User: How can a small protein grip a site that mixes aromatic rings, charged side chains and exposed loop backbone? My target is a bacterial antibiotic biosynthesis monooxygenase, and I have a 77-residue minibinder.

Target: MDQHTTYLQQLQHNGGPVVLINQFDVAPEDAERFLDASADDAGFMRQQPGCISTQLHRGTAGSSTFVNVAVWESARGLGDAFRSPEFRTRTAQYPDSTVASPHVFEKVAVPGVCVA

Starting binder: MTGKEVFEILAKKIEDEEAKSIIYLIYHIVFGFGKVENFTKEEIKEKIKRLAFELSASPYKKEAAQFLKNLKKVLLN

Structure prediction before any mutation:
Amino acid sequence: MDQHTTYLQQLQHNGGPVVLINQFDVAPEDAERFLDASADDAGFMRQQPGCISTQLHRGTAGSSTFVNVAVWESARGLGDAFRSPEFRTRTAQYPDSTVASPHVFEKVAVPGVCVA
Amino acid sequence: MTGKEVFEILAKKIEDEEAKSIIYLIYHIVFGFGKVENFTKEEIKEKIKRLAFELSASPYKKEAAQFLKNLKKVLLN
């Protein structure tokens, strides 16, 4: 039984906490501009209700692939931040080469290994 | 035209601000921000199919349908 989920369905998840993992692919020459735009974006997002933490990661070996991992109290709060006019303004600053691949997760407990 | 420019032209017809924000978010995840002329016609068709799938989860059915119809006209005609 395979179901295809949409990003909007993930943002409609009832409850929390949730983890947004967003991979960004950018052209190598745009990496510095991406970092500047992402800093402004993260500064806005960390002030939004329900944002617990955010952390940008860069691929090693001089990669221009990035991953942001953000923890939110709820998918609703995350969705509200995405719908804000300020978010649209900030995403317009990303380099044109930017491709975002977001997904919303919840932690899974594995007995003896990790907790949810 | 960039993905940003395409959206701005088509979004003028969307009156509901929440609908506009949802379509903005999903459109840019699917199409990115770069020039749409960099995609082949087949890539554009695949992206429109994906966009339609993603927007099917939206409560703004009329706005999504109209946006997709207009997007097809701009990019495939």

Model: It has to cover the greasy patches while giving buried polar groups a partner. The starting binder lays helix 2 across the site, with helices 1 and 3 reaching the target's loops. All structures and binding outcomes here are predictions, not measurements. Each variant is compared with the working design, meaning the best so far.

User: Should I prioritize histidine in place of Glu54, in helix 3?

Model: No, predicted binding falls. Glu54 hydrogen-bonds to the backbone of target Tyr7. Histidine stays against target Thr6 and reaches Met1 but loses that bond, and binder Ala57 loses its bond to target Gln12. A carboxylate probably suits this exposed backbone better.

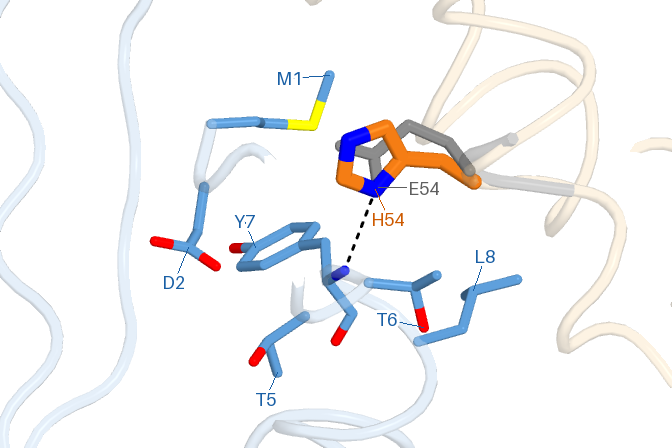
Histidine (new, orange) in place of Glu54 (old, gray), with target Met1, Thr6 and Tyr7 in blue. In every panel, a dashed line is a polar contact in that particular model; the text follows the consensus of the predictions, so the two can differ.

User: What happens to affinity with glycine in place of Phe33, in the loop after helix 2?

Model: Computed affinity holds steady. The ring lies against target Thr91, Tyr94, Asp96 and Thr98, whereas glycine only grazes Asp96 and Thr98. New packing by binder Lys4 and His28 may compensate. Phe33 stays.

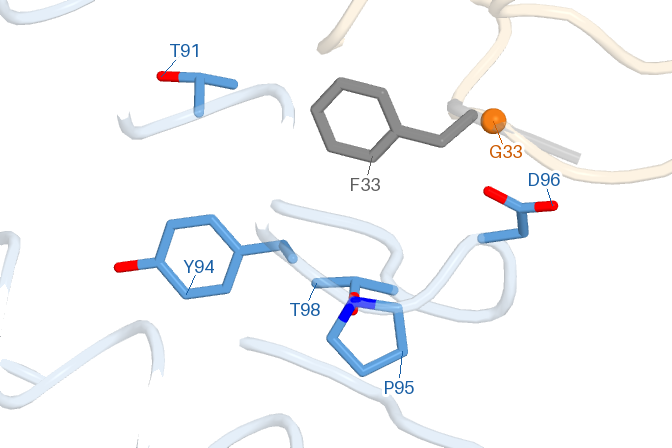
Glycine in place of Phe33, with target Thr91, Tyr94, Asp96 and Thr98.

User: What happens to binding with aspartate in place of Glu15 and leucine in place of His28?

Model: It is expected to stay level. Loop position 15 makes no lasting target contact with either acid. Leu28, in helix 2, gains contact with target Thr91, while binder Lys4 stops packing against target Ala92. Neither change is kept.

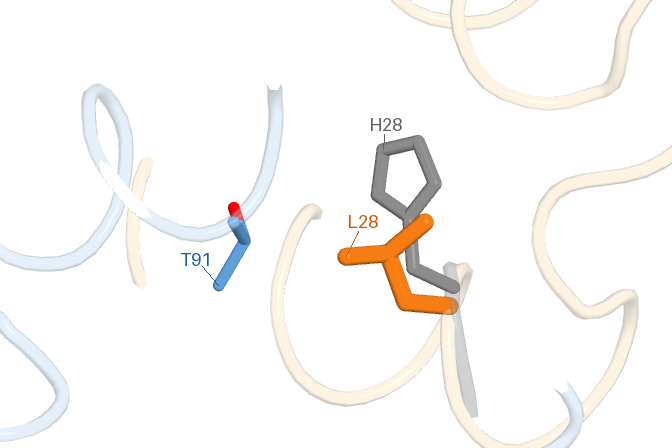
Leucine in place of His28, with target Thr91.

User: Would methionine in place of Lys4, in helix 1, plus leucine in place of Glu54 make a stronger or weaker binder?

Model: Far weaker, by prediction. Lys4 forms a salt bridge with target Asp96 and hydrogen-bonds to the backbone of Ala92 and Tyr94. Neither new side chain can supply its predecessor's polar bonds, which may explain the drop. However, the variant cannot be placed reliably on the target, and neither change can be blamed alone.

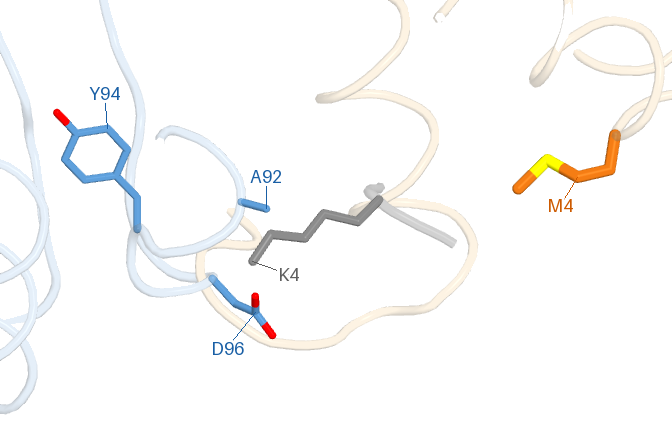
Methionine in place of Lys4, laid onto the earlier design's pose, with target Ala92, Tyr94 and Asp96.

User: Does isoleucine in place of Leu25, in helix 2, leave binding intact?

Model: Yes, modelled binding is essentially untouched. Leucine meets target Tyr7, Phe82 and Phe87, while isoleucine, branching nearer the backbone, keeps only Phe87. Some of leucine's packing therefore seems dispensable, though this change is not adopted.

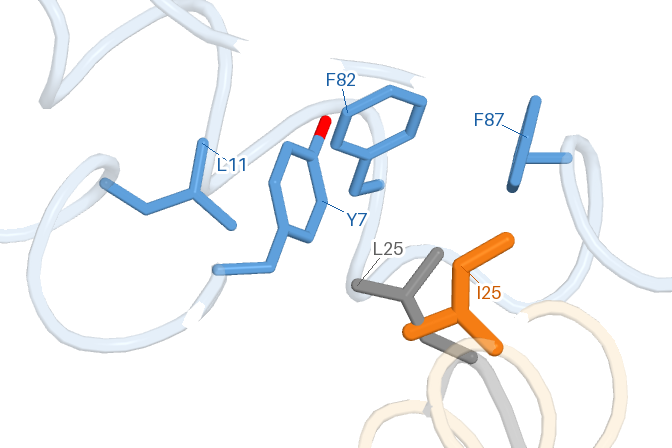
Isoleucine in place of Leu25, with target Tyr7, Phe82 and Phe87.

User: Should I prioritize arginine in place of Lys4 with isoleucine in place of Phe53?

Model: There is no particular reason to, as predicted binding is unchanged. Arginine preserves the charge, salt bridge and backbone bonds, and adds packing against target Asp96. In helix 3, Phe53 rests on target Thr5 and Thr6, but isoleucine just brushes Thr6. The changes could be neutral or could cancel, and neither is kept.

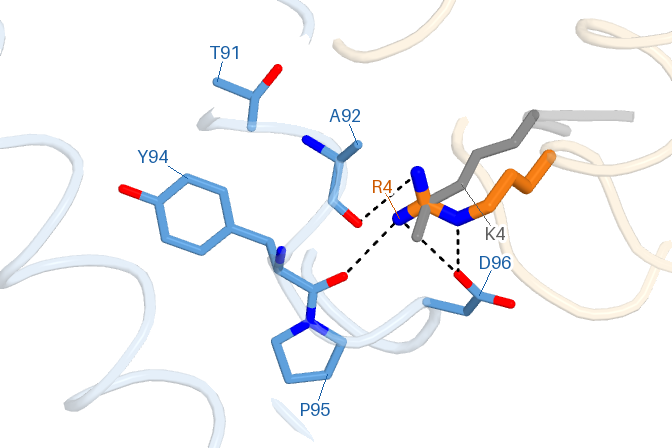
Arginine in place of Lys4, with target Ala92, Tyr94 and Asp96.

User: What happens to affinity with glutamate in place of Lys69?

Model: It is predicted to hold steady. Neither side chain engages the target from helix 4, which probably explains why reversing the charge matters so little. Lys69 stays.

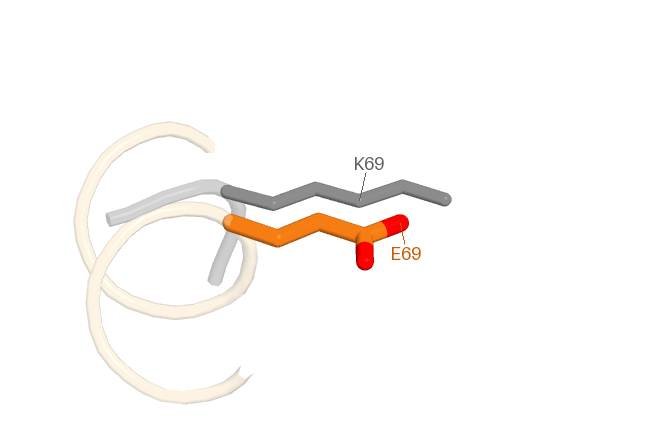
Glutamate in place of Lys69, with no target residue close enough to draw.

User: How does binding respond when helix 2 carries tryptophan in place of Ile22?

Model: It is expected to deteriorate. Isoleucine sits against target Leu8 and Arg83, and tryptophan keeps both while adding Gln12. The contacts alone don't explain the decline, though the bulky ring may fit awkwardly.

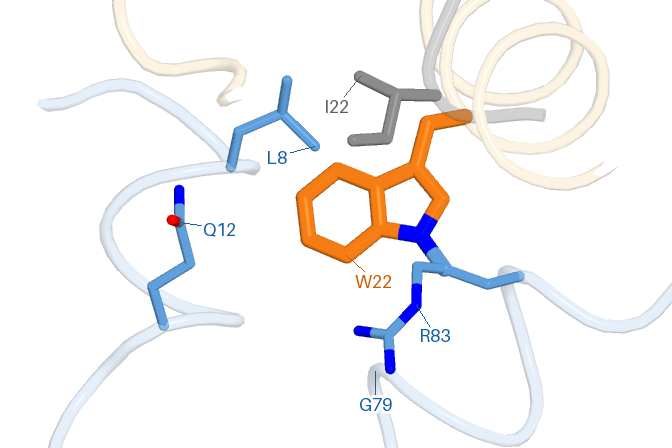
Tryptophan in place of Ile22, with target Leu8, Gln12 and Arg83.

User: With tyrosine in place of Lys4, would you call the binder stronger or weaker?

Model: Weaker, as computed. Tyrosine still touches target Ala92 but gives up lysine's backbone bonds and its salt bridge to target Asp96. Binder Ala57 also loses its bond to target Gln12. Which loss matters is unclear.

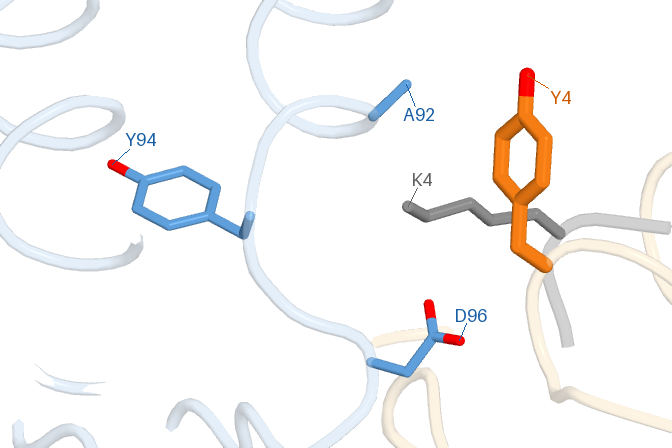
Tyrosine in place of Lys4, with target Ala92, Tyr94 and Asp96.

User: Does tyrosine in place of Phe53 leave binding intact?

Model: Yes, predicted binding is about the same. Tyrosine stays on target Thr6 and trades packing against Thr5 for a hydrogen bond to the backbone of target His4. Binder Glu18 gains a salt bridge to target Arg83. Competition from water may limit what these bonds are worth. Phe53 stays.

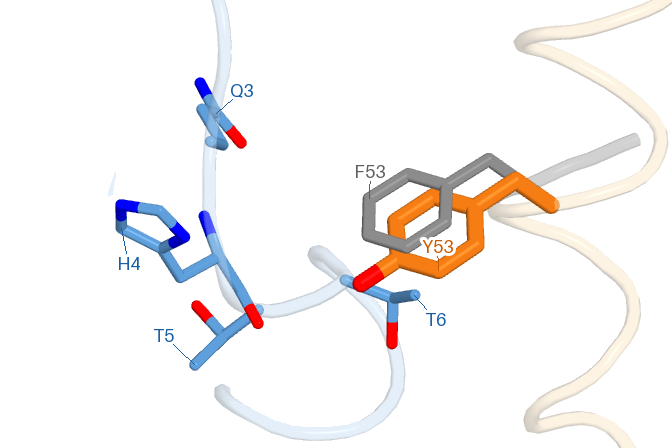
Tyrosine in place of Phe53, with target His4, Thr5 and Thr6.

User: Is tryptophan in place of Lys4 worth prioritizing?

Model: Not particularly, since computed binding is unchanged. Like tyrosine, it keeps only the packing against target Ala92, so losing lysine's polar bonds cannot by itself explain tyrosine's result. Here the binder's Ala57 bond survives, which may be relevant. The starting sequence remains the working design.

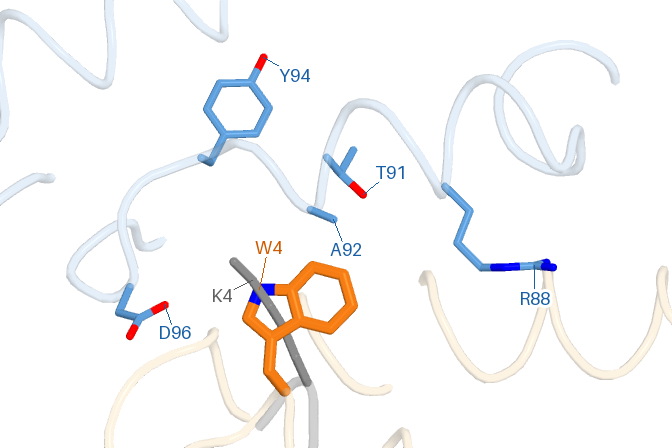
Tryptophan in place of Lys4, with target Arg88, Ala92 and Asp96.

User: What happens to affinity with leucine in place of Tyr27, in helix 2?

Model: Predicted affinity rises, and this becomes the working design. Neither residue touches the target consistently, so the effect is probably indirect. Binder Phe7 gains contact with target Arg88, while binder Tyr24 loses its hydrogen bond to target Thr91. The smaller side chain may let its neighbours settle differently.

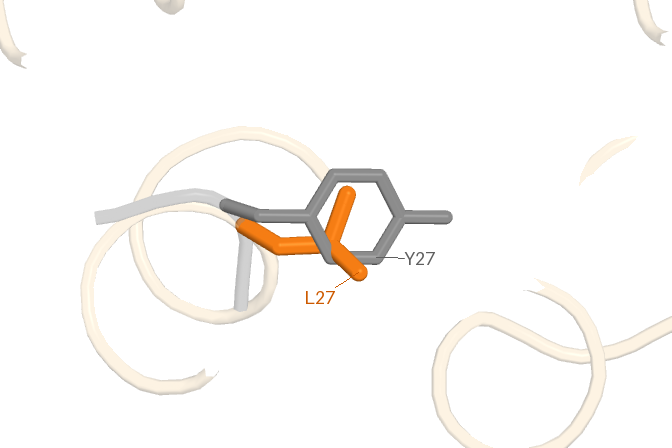
Leucine in place of Tyr27, with no target residue close enough to draw.

User: What happens to binding when that design carries asparagine in place of Lys20?

Model: It is expected to worsen. This helix 2 position exchanges packing against target Arg88 for a hydrogen bond to it. Meanwhile binder Glu17 loses its salt bridge to that arginine, and binder Phe7 and Glu18 lose packing against target Arg88 and Arg83 respectively. New contacts at target Thr91 and Asp96 apparently don't compensate.

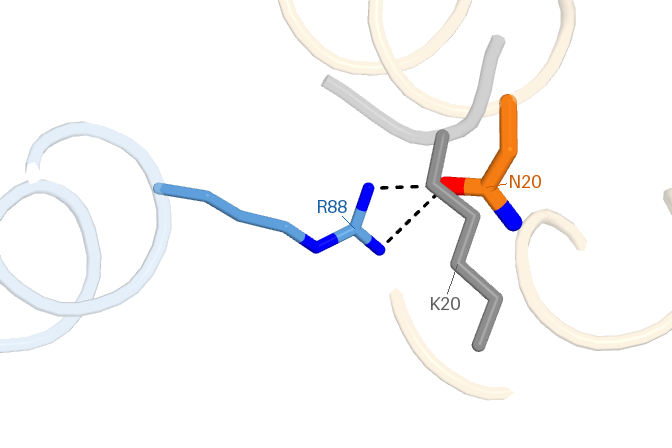
Asparagine in place of Lys20, with target Arg88.

User: Would leucine in place of Gly32 give a stronger or weaker binder?

Model: Much weaker, in the prediction. This loop glycine hardly reaches target Thr98. Leucine contacts target Thr98, Val99 and Ala100, but neighbouring binder Phe33 comes off target Tyr94 and Asp96. The loop may need glycine's small size or its freedom to adopt unusual backbone angles.

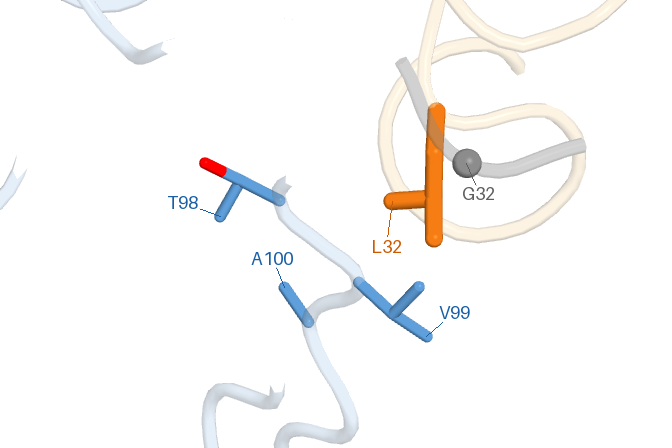
Leucine in place of Gly32, with target Thr98, Val99 and Ala100.

User: Does tyrosine in place of Ser21, in helix 2, leave binding intact?

Model: No, it severely impairs modelled binding. Serine hydrogen-bonds to target Arg88 and the backbone of Arg83 and Ser84. Tyrosine replaces these with a bond to the backbone of target Phe82 and packing against Phe82 and Arg88, and binder Glu17 loses its salt bridge. The ring probably cannot fit where the small hydroxyl does.

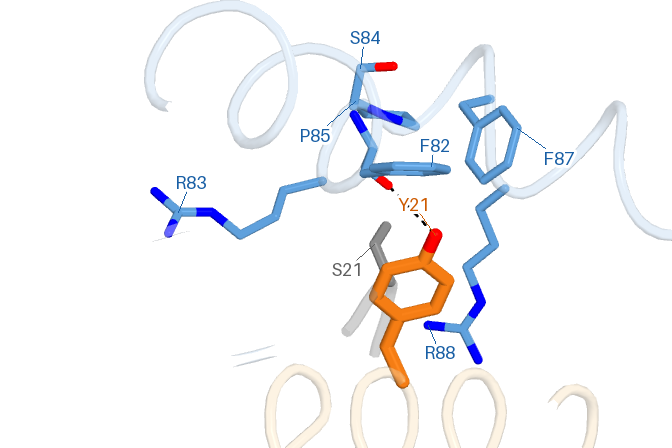
Tyrosine in place of Ser21, with target Phe82, Arg83, Ser84 and Arg88.

User: Should I prioritize asparagine in place of Leu25?

Model: Yes, predicted binding rises. Asparagine gives up target Tyr7 but stays against Phe82 and Phe87, adding hydrogen bonds to the Phe82 backbone and to Thr91. Binder Ile26 and Ile29 also reach target Phe82, although binder Phe7, Tyr24 and Phe33 lose some contact. The amide seems to satisfy polar groups within this aromatic patch, which neither leucine nor isoleucine can do. Asn25 joins Leu27 in the working design.

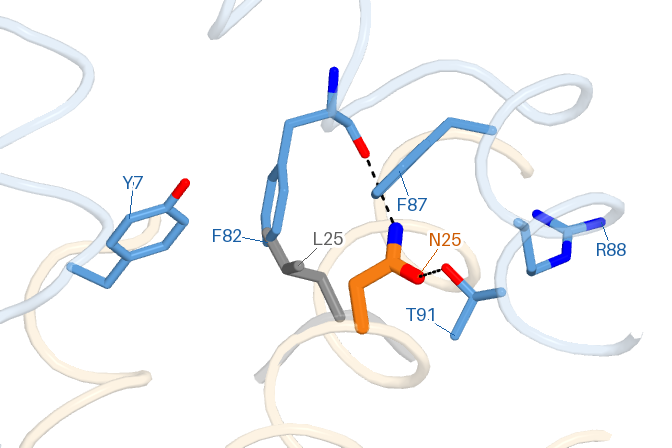
Asparagine in place of Leu25, with target Phe82, Phe87 and Thr91.

User: What happens to affinity with phenylalanine in place of Tyr24 and methionine in place of His28?

Model: Computed affinity rises, and both helix 2 changes are kept. Position 24 still lies against target Arg88, Thr91 and Ala92, and position 28 against Thr91. Binder Glu18 gains a salt bridge with target Arg83, and binder Phe33 gains packing against target Tyr94 and Asp96. Less polar side chains may be easier to bury here, but neither change can be credited alone.

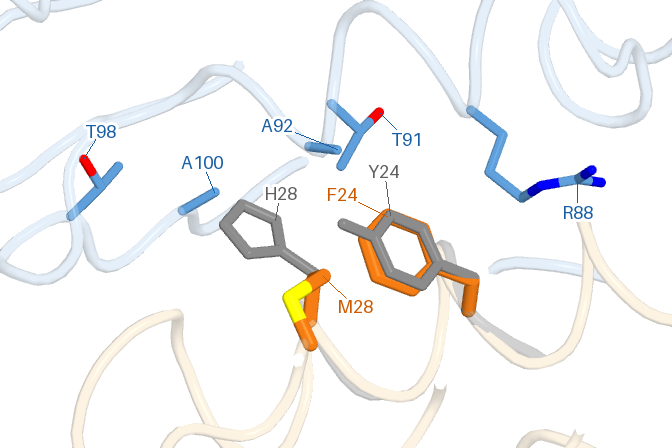
Phenylalanine in place of Tyr24 and methionine in place of His28, with target Arg88, Thr91 and Ala92.

User: Which design is best overall, and what does this target want?

Model: The design carrying Phe24, Asn25, Leu27 and Met28 is predicted to bind far better than the start, with a confidently modelled interface.

Its sequence: MTGKEVFEILAKKIEDEEAKSIIFNILMIVFGFGKVENFTKEEIKEKIKRLAFELSASPYKKEAAQFLKNLKKVLLN

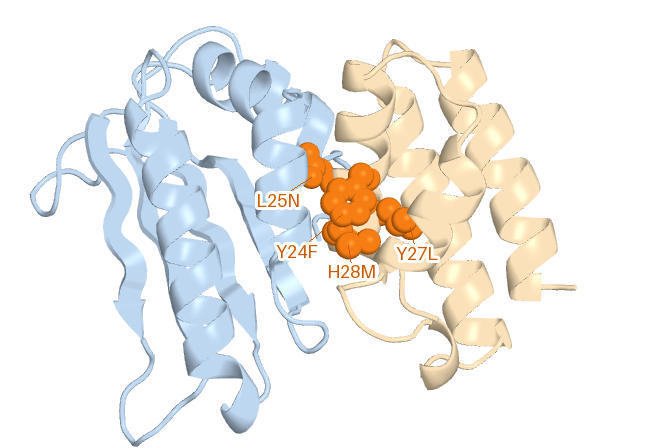
The whole final complex, with the target pale blue, the binder pale orange and side chains that differ from the start as orange spheres.

The predictions favor an interface carried by helix 2. Binder Glu17 and Glu18 offer acids to target Arg88 and Arg83, while a small hydroxyl at 21 and an amide at 25 bond to the target's backbone. Isoleucines at 22, 26 and 29 cover the patch around target Tyr7, Leu8 and Phe82. Nonpolar residues at 24 and 28 are favored as a pair, as is leucine at 27, outside direct contact. On the flanks, the predictions favor keeping binder Gly32 and Glu54, while positions 33, 53 and 69 tolerate the changes tried. Lysine is a reasonable choice at 4, where replacements give mixed results.

They argue against bulk at binder positions 21, 22 and 32, and against shortening Lys20 to asparagine. Each of those changes makes a new contact or bond yet lowers predicted binding, so any gain has to be weighed against what it disturbs nearby.